# Antibody mutations against a phage tail assembly chaperone-like protein

The target is a phage tail assembly chaperone-like domain-containing protein from Sphaerotilaceae, possibly a single domain of it. Its site spans strands, loops and a helix, and combines a largely hydrophobic patch with several acidic side chains.

Target sequence: MNKTWLFYDAVSGVFRPGSMSLPDEQTVADNTPPGHVATDMDADPWTQRMDVATGLLVPYQRPAVLQVLDAPTARAKRDELLAACDWVVTRAYERGQPVPADWATYRQALRDWPSQPGWPDAPLPSPPPAP

Starting antibody Fv: VH: EVQLVQSGAEVKKPGASVKVSCKASGYTFTFHHIYWVRQAPGQGLEWIGEIFPLLDIKNFNEKFKSRATLTVDTSTSTAYLELSSLRSEDTAVYYCARLLGSSYWGQGTLVTVSS VL: DIQMTQSPSSLSASVGDRVTITCKASQNINNNLAWFQQKPGKAPKGLIRSASRLESGVPSRFSGSGSGTDFTLTISSLQPEDFATYYCQQGYSLPLTFGQGTKVEIK

A model of the two together, with the target as the first chain:
């Protein structure tokens, strides 16, 4: 019978957000990502990690970028972040000024994020400091 | 096929030390904690401690912390428990185990401490 | 330290009986509770992890339930090979601790 397997990084103890339904240990071994541990523990990869120092599951707050790791969710988050800084572009236009260079760079990084190797697992671009 | 194979039975005098081995196979040895548990005759199970081979991190039950030593040899995929200053109440079967998720246990090593 | 208290300490039952064993933790351990079976002269064998998940190869007559502090192992129809001692074990905090055991005997 198939069992549900999770995978955590052997050093950090952080779970990958997905799970696999697998029938036997050989298939588990064949499908375990490099540097990861397969476990059939009942853990929540969004709110827990393995504390490798103790071998205990502990609370874990995933960074926002890791919380949106599936492609549709990551794209929706990217679109939300672009919309959240549209005011920078509108203000520059109303004042007859160029978009500030740091904000232009950030917005371009957001548009390019889906093209990064390993997306949506690639790091989410960080905004400039608020003015 | 995960296997944990332990060394043979030991007879020791009070005050001596014992070193029990646990050879692992069928998995990536360094990625998994090895737990040590003992069972005195007719008694329940008692956790001694654990070791995480990848980072050489060890944790002990306070009861054993001053007398127990946990080590690994990653070249042979073998874990070791050494217990010093033995007393008659240390007479027990000593087990190594892998307990995160599905469990795997060694066959046990009987250590008898008698004068 | 988290103390694990099993009830009963022993019981006698017949083949085919429904057997229930309880385990109480001295504080909340979420679902971080395992059940083990041990026959005389043998190493413990894992039955259930995370309170309710059967380990591979464990017969479906075994089931576990509970969360927080109160946990139950149930054998729905006792078989001759089920006469053994059963232990619960918390995996929530160090030191890891076991219940004192429940011996299931032939009536």
């Amino acid at each position: 019978m198939n069992k549900t397997w999770l995978f955590y990084d052997a050093v950090s103890g952080v779970f990958r957000p997905g799970s696999m339904s697998l029938p036997d240990e050989q298939t588990v071994a064949d499908n375990t990502p490099p540097g990861h541990v397969a476990t059939d523990m009942d853990a929540d990869p969004w709110t827990q990690r393995m504390d490798v120092a103790t071998g205990l599951l502990v609370p874990y707050q995933r960074p926002a970028v890791l919380q949106v790791l599936d492609a549709p969710t990551a794209r929706a988050k990217r679109d939300e972040l672009l919309a959240a800084c549209d005011w920078v572009v509108t203000r520059a236009y109303e004042r007859g000024q160029p978009v500030p260079a740091d904000w232009a760079t950030y917005r371009q990084a957001l548009r390019d994020w889906p093209s990064q190797p390993g997306w949506p697992d690639a790091p989410l671009p960080s905004p400039p400091p608020a003015p | 096929e995960v296997q944990l194979v332990q060394s043979g039975a030991e007879v020791k005098k009070p005050g001596a030390s014992v070193k029990v081995s646990c050879k692992a196979s069928g998995y990536t040895f360094t990625f998994h904690h090895i737990y040590w548990v003992r069972q005195a005759p007719g008694q329940g199970l008692e956790w001694i401690g654990e070791i995480f081979p990848l980072l050489d991190i060890k944790n002990f039950n306070e009861k054993f912390k001053s007398r127990a030593t946990l080590t690994v040899d990653t070249s042979t995929s073998t874990a070791y428990l050494e217990l010093s200053s033995l007393r008659s109440e240390d007479t027990a079967v000593y087990y190594c185990a892998r307990l995160l998720g599905s469990s795997y246990w060694g066959q046990g090593t009987l250590v008898t401490v008698s004068s | 330290d988290i103390q694990m208290t099993q009830s009963p300490s022993s019981l006698s039952a017949s083949v085919g009986d429904r057997v229930t064993i309880t385990c109480k933790a001295s504080q909340n351990i979420n679902n971080n509770l395992a059940w083990f079976q041990q026959k005389p002269g043998k190493a413990p064998k894992g039955l259930i992890r995370s309170a309710s998940r059967l380990e591979s190869g464990v017969p479906s007559r075994f089931s576990g339930s509970g969360s927080g502090t109160d946990f139950t192992l149930t054998i729905s129809s006792l078989q001759p090979e089920d006469f053994a001692t059963y232990y619960c074990q918390q995996g929530y905090s160090l030191p890891l601790t076991f219940g004192q055991g429940t011996k299931v005997e032939i009536k």

All structures and binding outcomes here come from computation, not measurement. The prefixes H: and L: mark the antibody's heavy and light chains, each numbered sequentially, and unprefixed residues belong to the target.

## Round 1: L: asparagine 30 to glycine

With glycine at L:30, the antibody is less likely to bind, by the model. The CDR-L1 asparagine has no stable target contact and the variant cannot be placed reliably, so contacts do not explain the loss.

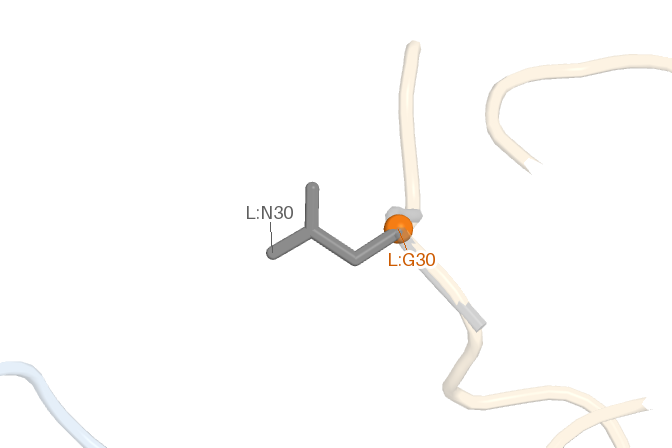
L: asparagine 30 to glycine on the earlier pose, old side chain gray and new orange, with no target residue (blue in close-ups) near enough to draw. Dashes in these pictures mark polar contacts in a single prediction; the text counts only contacts that most of the models share.

## Round 2: H: leucine 100 to histidine

The model rates the histidine variant less likely to bind than the current lead, still the starting design. In CDR-H3, H:Leu100 rests against Met41, Met50 and Gly55. Histidine, in a different pose, meets Val68 and hydrogen-bonds to Asp121, suggesting that a polar ring suits the original hydrophobic patch poorly.

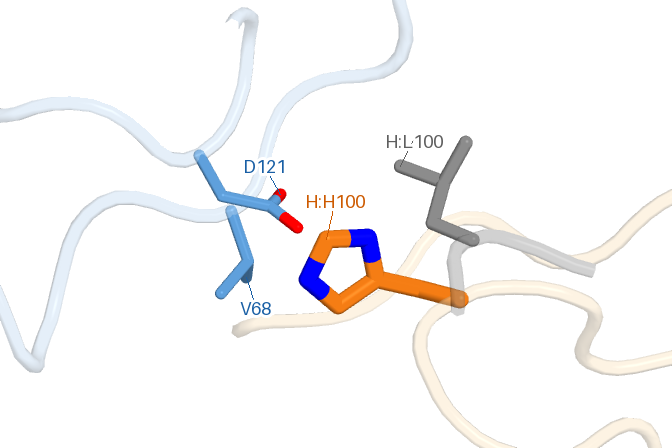
H: leucine 100 to histidine on the new pose, with target Val68 and Asp121.

## Round 3: L: leucine 94 to threonine

Threonine here makes binding far less likely, by the model. L:Leu94 in CDR-L3 lies against Thr54 and Leu56, whereas the variant has no dependable pose. The shorter, more polar side chain probably cannot cover that surface.

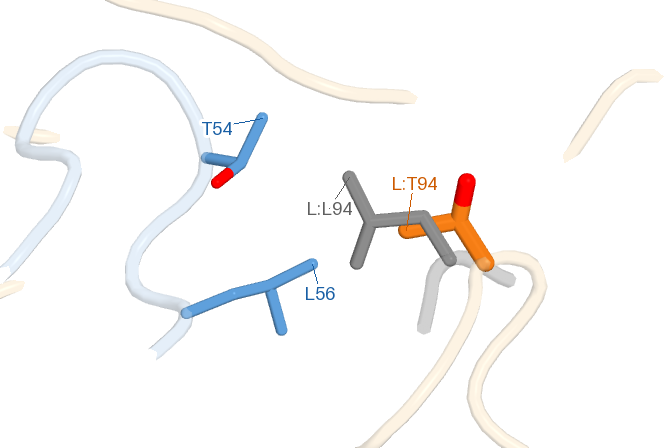
L: leucine 94 to threonine on the earlier pose, with target Thr54 and Leu56.

## Round 4: H: histidine 33 to valine

By the model, the valine variant is far less likely to bind. H:His33 in CDR-H1 hydrogen-bonds to the Val52 backbone and touches Val52 and Gly55. A valine side chain cannot form that bond, which may be why no convincing pose emerges.

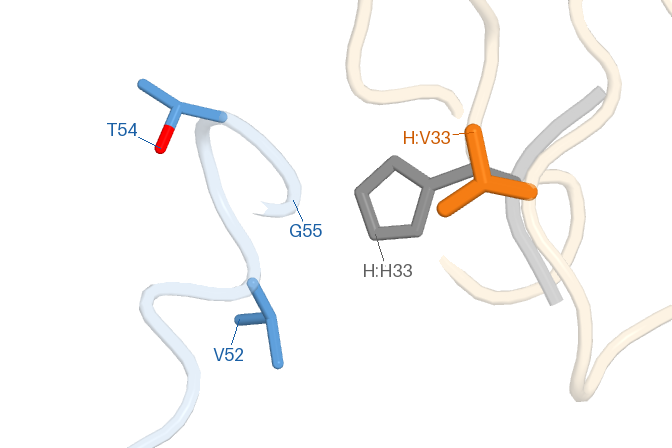
H: histidine 33 to valine on the earlier pose, with target Val52, Thr54 and Gly55.

## Round 5: L: arginine 53 to asparagine

This mutation lowers the modelled likelihood of binding. L:Arg53 in CDR-L2 forms a salt bridge with Asp42 and hydrogen-bonds to the backbones of Asp40 and Met41. The variant's placement is uncertain, plausibly because asparagine lacks the charge and reach to hold this acidic loop.

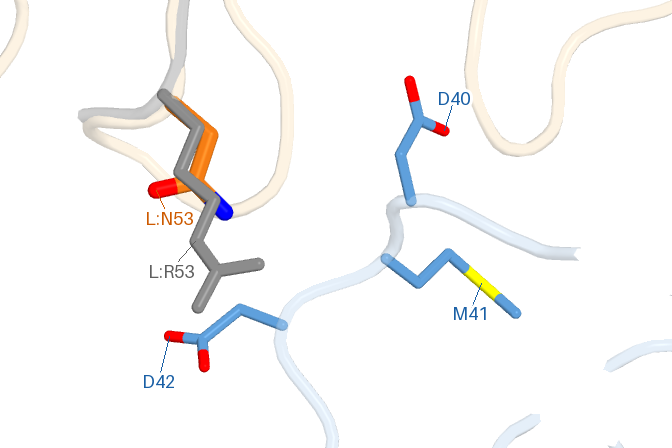
L: arginine 53 to asparagine on the earlier pose, with target Asp40, Met41 and Asp42.

## Round 6: L: glutamate 55 to glutamine

The glutamine variant is more likely to bind, by the model, and becomes the current lead. Neither residue at this CDR-L2 position contacts the target steadily, but the interface adjusts elsewhere. H:Val2 and H:Tyr27 reach Glu25, H:Phe31 trades Ala10 and His36 for Val28, and H:His33 loses its bond to Val52. Removing a negative charge may help against an acidic site, though any such effect is indirect.

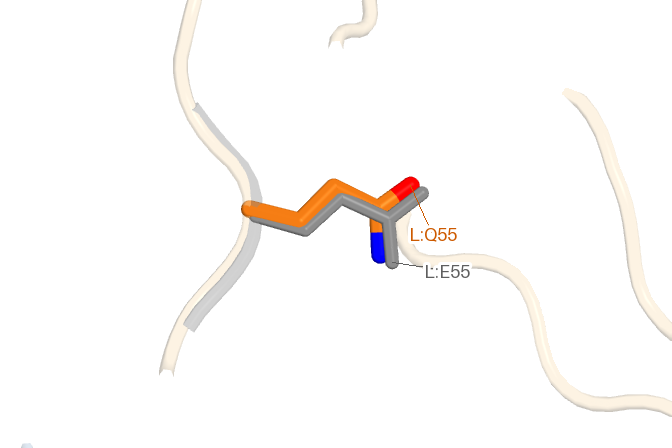
L: glutamate 55 to glutamine on the new pose, with no target residue near enough to draw.

## Round 7: H: glycine 26 to lysine

Lysine leaves the antibody far less likely to bind than the current lead, by the model. H:Gly26 in CDR-H1 only grazes Glu25 and Gln26, and the variant finds no reliable pose despite the nearby acid. The loop may need glycine's small size or backbone freedom.

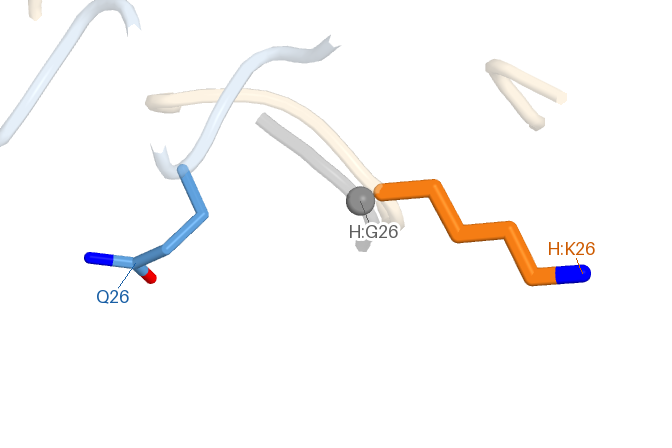
H: glycine 26 to lysine, with target Gln26.

## Round 8: H: arginine 98 to methionine

The model finds binding far less likely with methionine. H:Arg98 in CDR-H3 forms a salt bridge with Glu25, and the variant cannot be positioned with confidence. Methionine is long but neutral, which points to the lost charge as a cause.

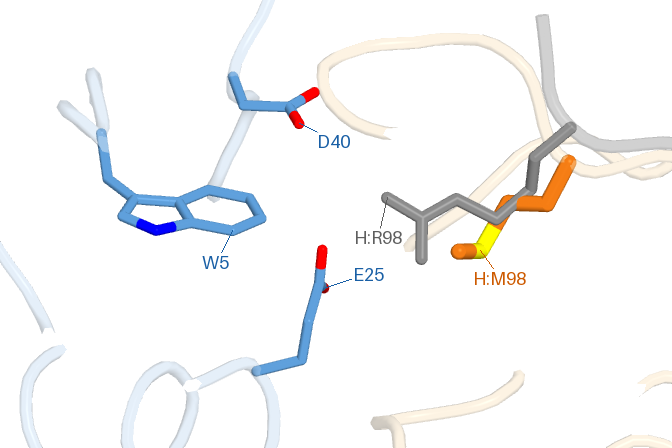
H: arginine 98 to methionine on the earlier pose, with target Trp5, Glu25 and Asp40.

## Round 9: H: leucine 100 to isoleucine

With isoleucine, the antibody is far less likely to bind, by the model. Leucine contacts Met41, whereas isoleucine lies against Val68, Asp70 and Pro120 in a shifted pose. H:Val2 and H:Tyr27 lose Glu25, and H:Phe31 loses Val28. Since histidine also displaces the antibody, the fit appears to depend on leucine's shape and not just its hydrophobicity.

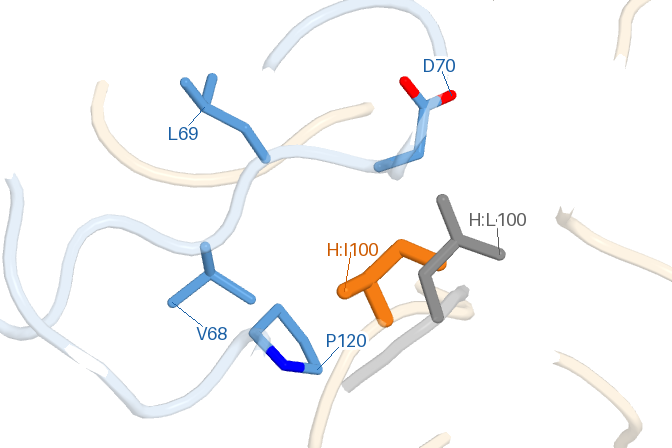
H: leucine 100 to isoleucine on the new pose, with target Val68, Leu69, Asp70 and Pro120.

## Round 10: H: histidine 33 to arginine

Arginine makes binding more likely, by the model, and joins L:Gln55 in the current lead. Histidine at this stage touches Thr54, while arginine regains the hydrogen bond to the Val52 backbone and the contact with Gly55. Together with the valine result, this suggests that the position rewards a donor long enough to reach the loop's backbone.

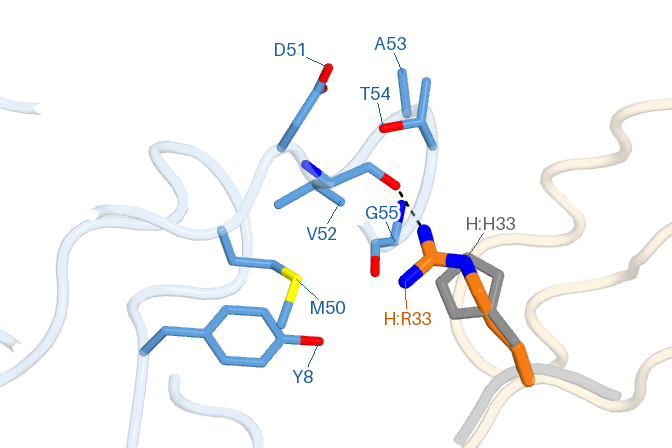
H: histidine 33 to arginine, with target Tyr8 and Met50 through Gly55.

## Round 11: H: glycine 101 to glutamate

The glutamate variant is about as likely to bind, by the model, and is not kept. H:Gly101 in CDR-H3 brushes Asp40 and Met41. Glutamate hydrogen-bonds to Thr39 and lies against Thr39 and Met41, but repulsion from nearby Asp40 may cancel those gains.

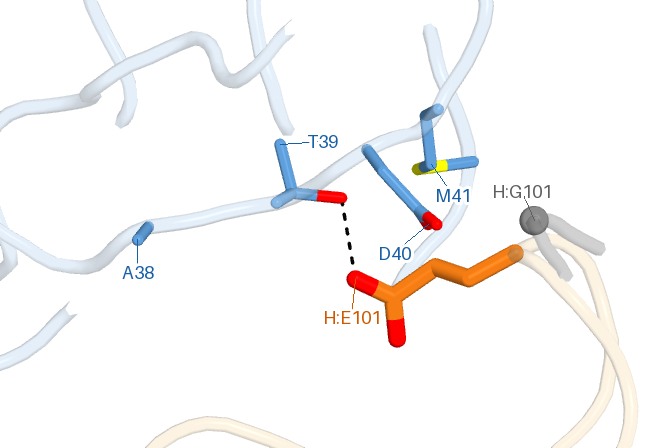
H: glycine 101 to glutamate, with target Ala38, Thr39, Asp40 and Met41.

## Round 12: L: arginine 49 to tyrosine

Tyrosine leaves the modelled likelihood of binding about the same, and the current lead stands. The framework arginine bonds to the Asp40 backbone and forms a salt bridge with Asp42. Tyrosine only skims Asp40, and L:Ser50 loses its hydrogen bond to Asp42. These interactions seem dispensable, perhaps because other residues hold the same loop.

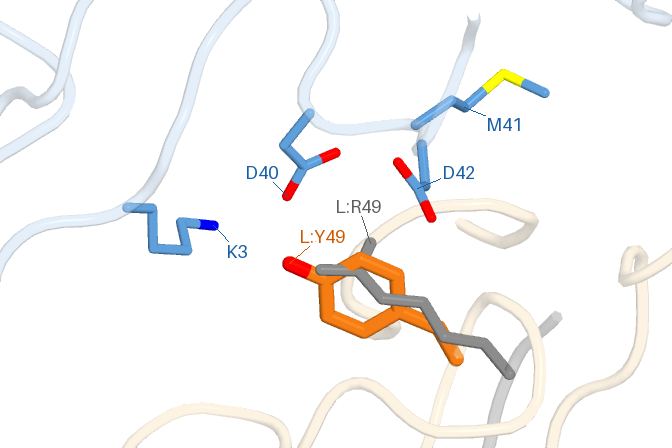
L: arginine 49 to tyrosine, with target Lys3, Asp40, Met41 and Asp42.

## Round 13: L: glycine 91 to serine

By the model, the serine variant is more likely to bind, and it becomes the current lead. Both residues at this CDR-L3 position make only marginal contact with Leu56. Elsewhere, H:Arg98 comes close to the like-charged Lys3, so the contacts do not account for the gain.

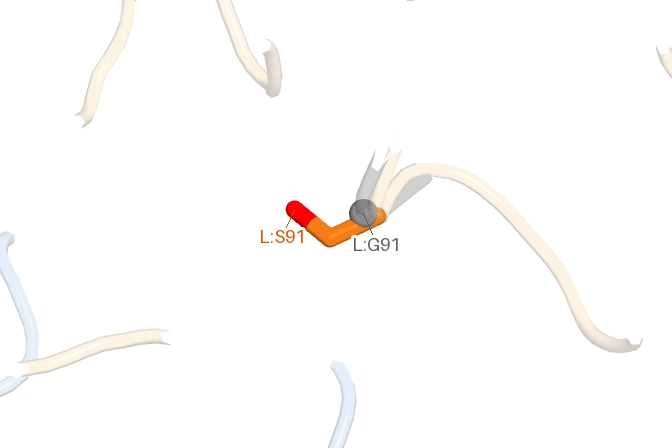
L: glycine 91 to serine, with no target residue near enough to draw.

## Round 14: L: serine 52 to asparagine

Binding is about equally likely with asparagine, by the model, so serine stays. Neither side chain at this CDR-L2 position engages the target consistently.

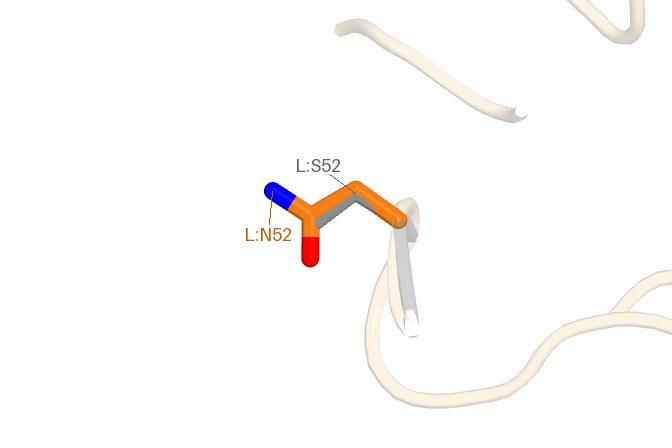
L: serine 52 to asparagine on the new pose, with no target residue near enough to draw.

## The resulting design and the target's preferences

The best design carries L: glutamate 55 to glutamine, H: histidine 33 to arginine and L: glycine 91 to serine. By the model, it is far more likely to bind than the starting antibody, and its interface is predicted with confidence.

Final sequence: VH: EVQLVQSGAEVKKPGASVKVSCKASGYTFTFHRIYWVRQAPGQGLEWIGEIFPLLDIKNFNEKFKSRATLTVDTSTSTAYLELSSLRSEDTAVYYCARLLGSSYWGQGTLVTVSS VL: DIQMTQSPSSLSASVGDRVTITCKASQNINNNLAWFQQKPGKAPKGLIRSASRLQSGVPSRFSGSGSGTDFTLTISSLQPEDFATYYCQQSYSLPLTFGQGTKVEIK

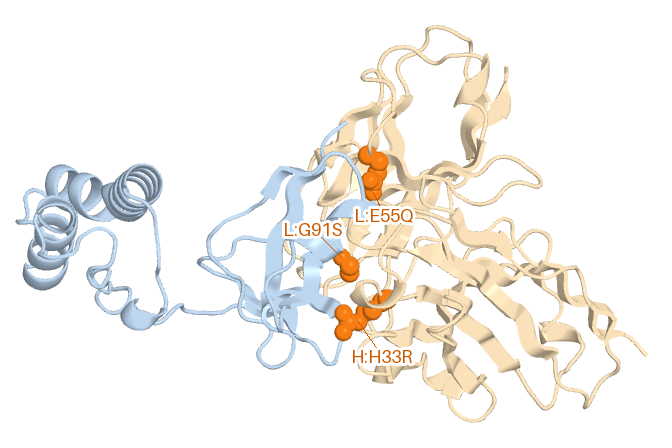
The final complex, with the target pale blue, the antibody pale orange and side chains that differ from the start as orange spheres.

The predictions favor positive side chains facing the target's acids, with H:Arg98 pairing with Glu25 and Asp40, and L:Arg53 with Asp42. They favor leucine at H:100 against Met41 and at L:94 against Thr54 and Leu56, along with a long hydrogen-bond donor at H:33 for the Val52 backbone. H:Phe31, H:Phe52 and H:Ile57 add hydrophobic cover, though no mutation tests them. Glutamine at L:55 and serine at L:91 help with little or no direct contact, while H:101, L:49 and L:52 tolerate the mutations tried.

The predictions disfavor neutral replacements for H:Arg98 or L:Arg53, a different shape at H:100, and short side chains at H:33 or L:94. They also argue against lysine at H:26 and glycine at L:30, even though these positions make little contact with the target.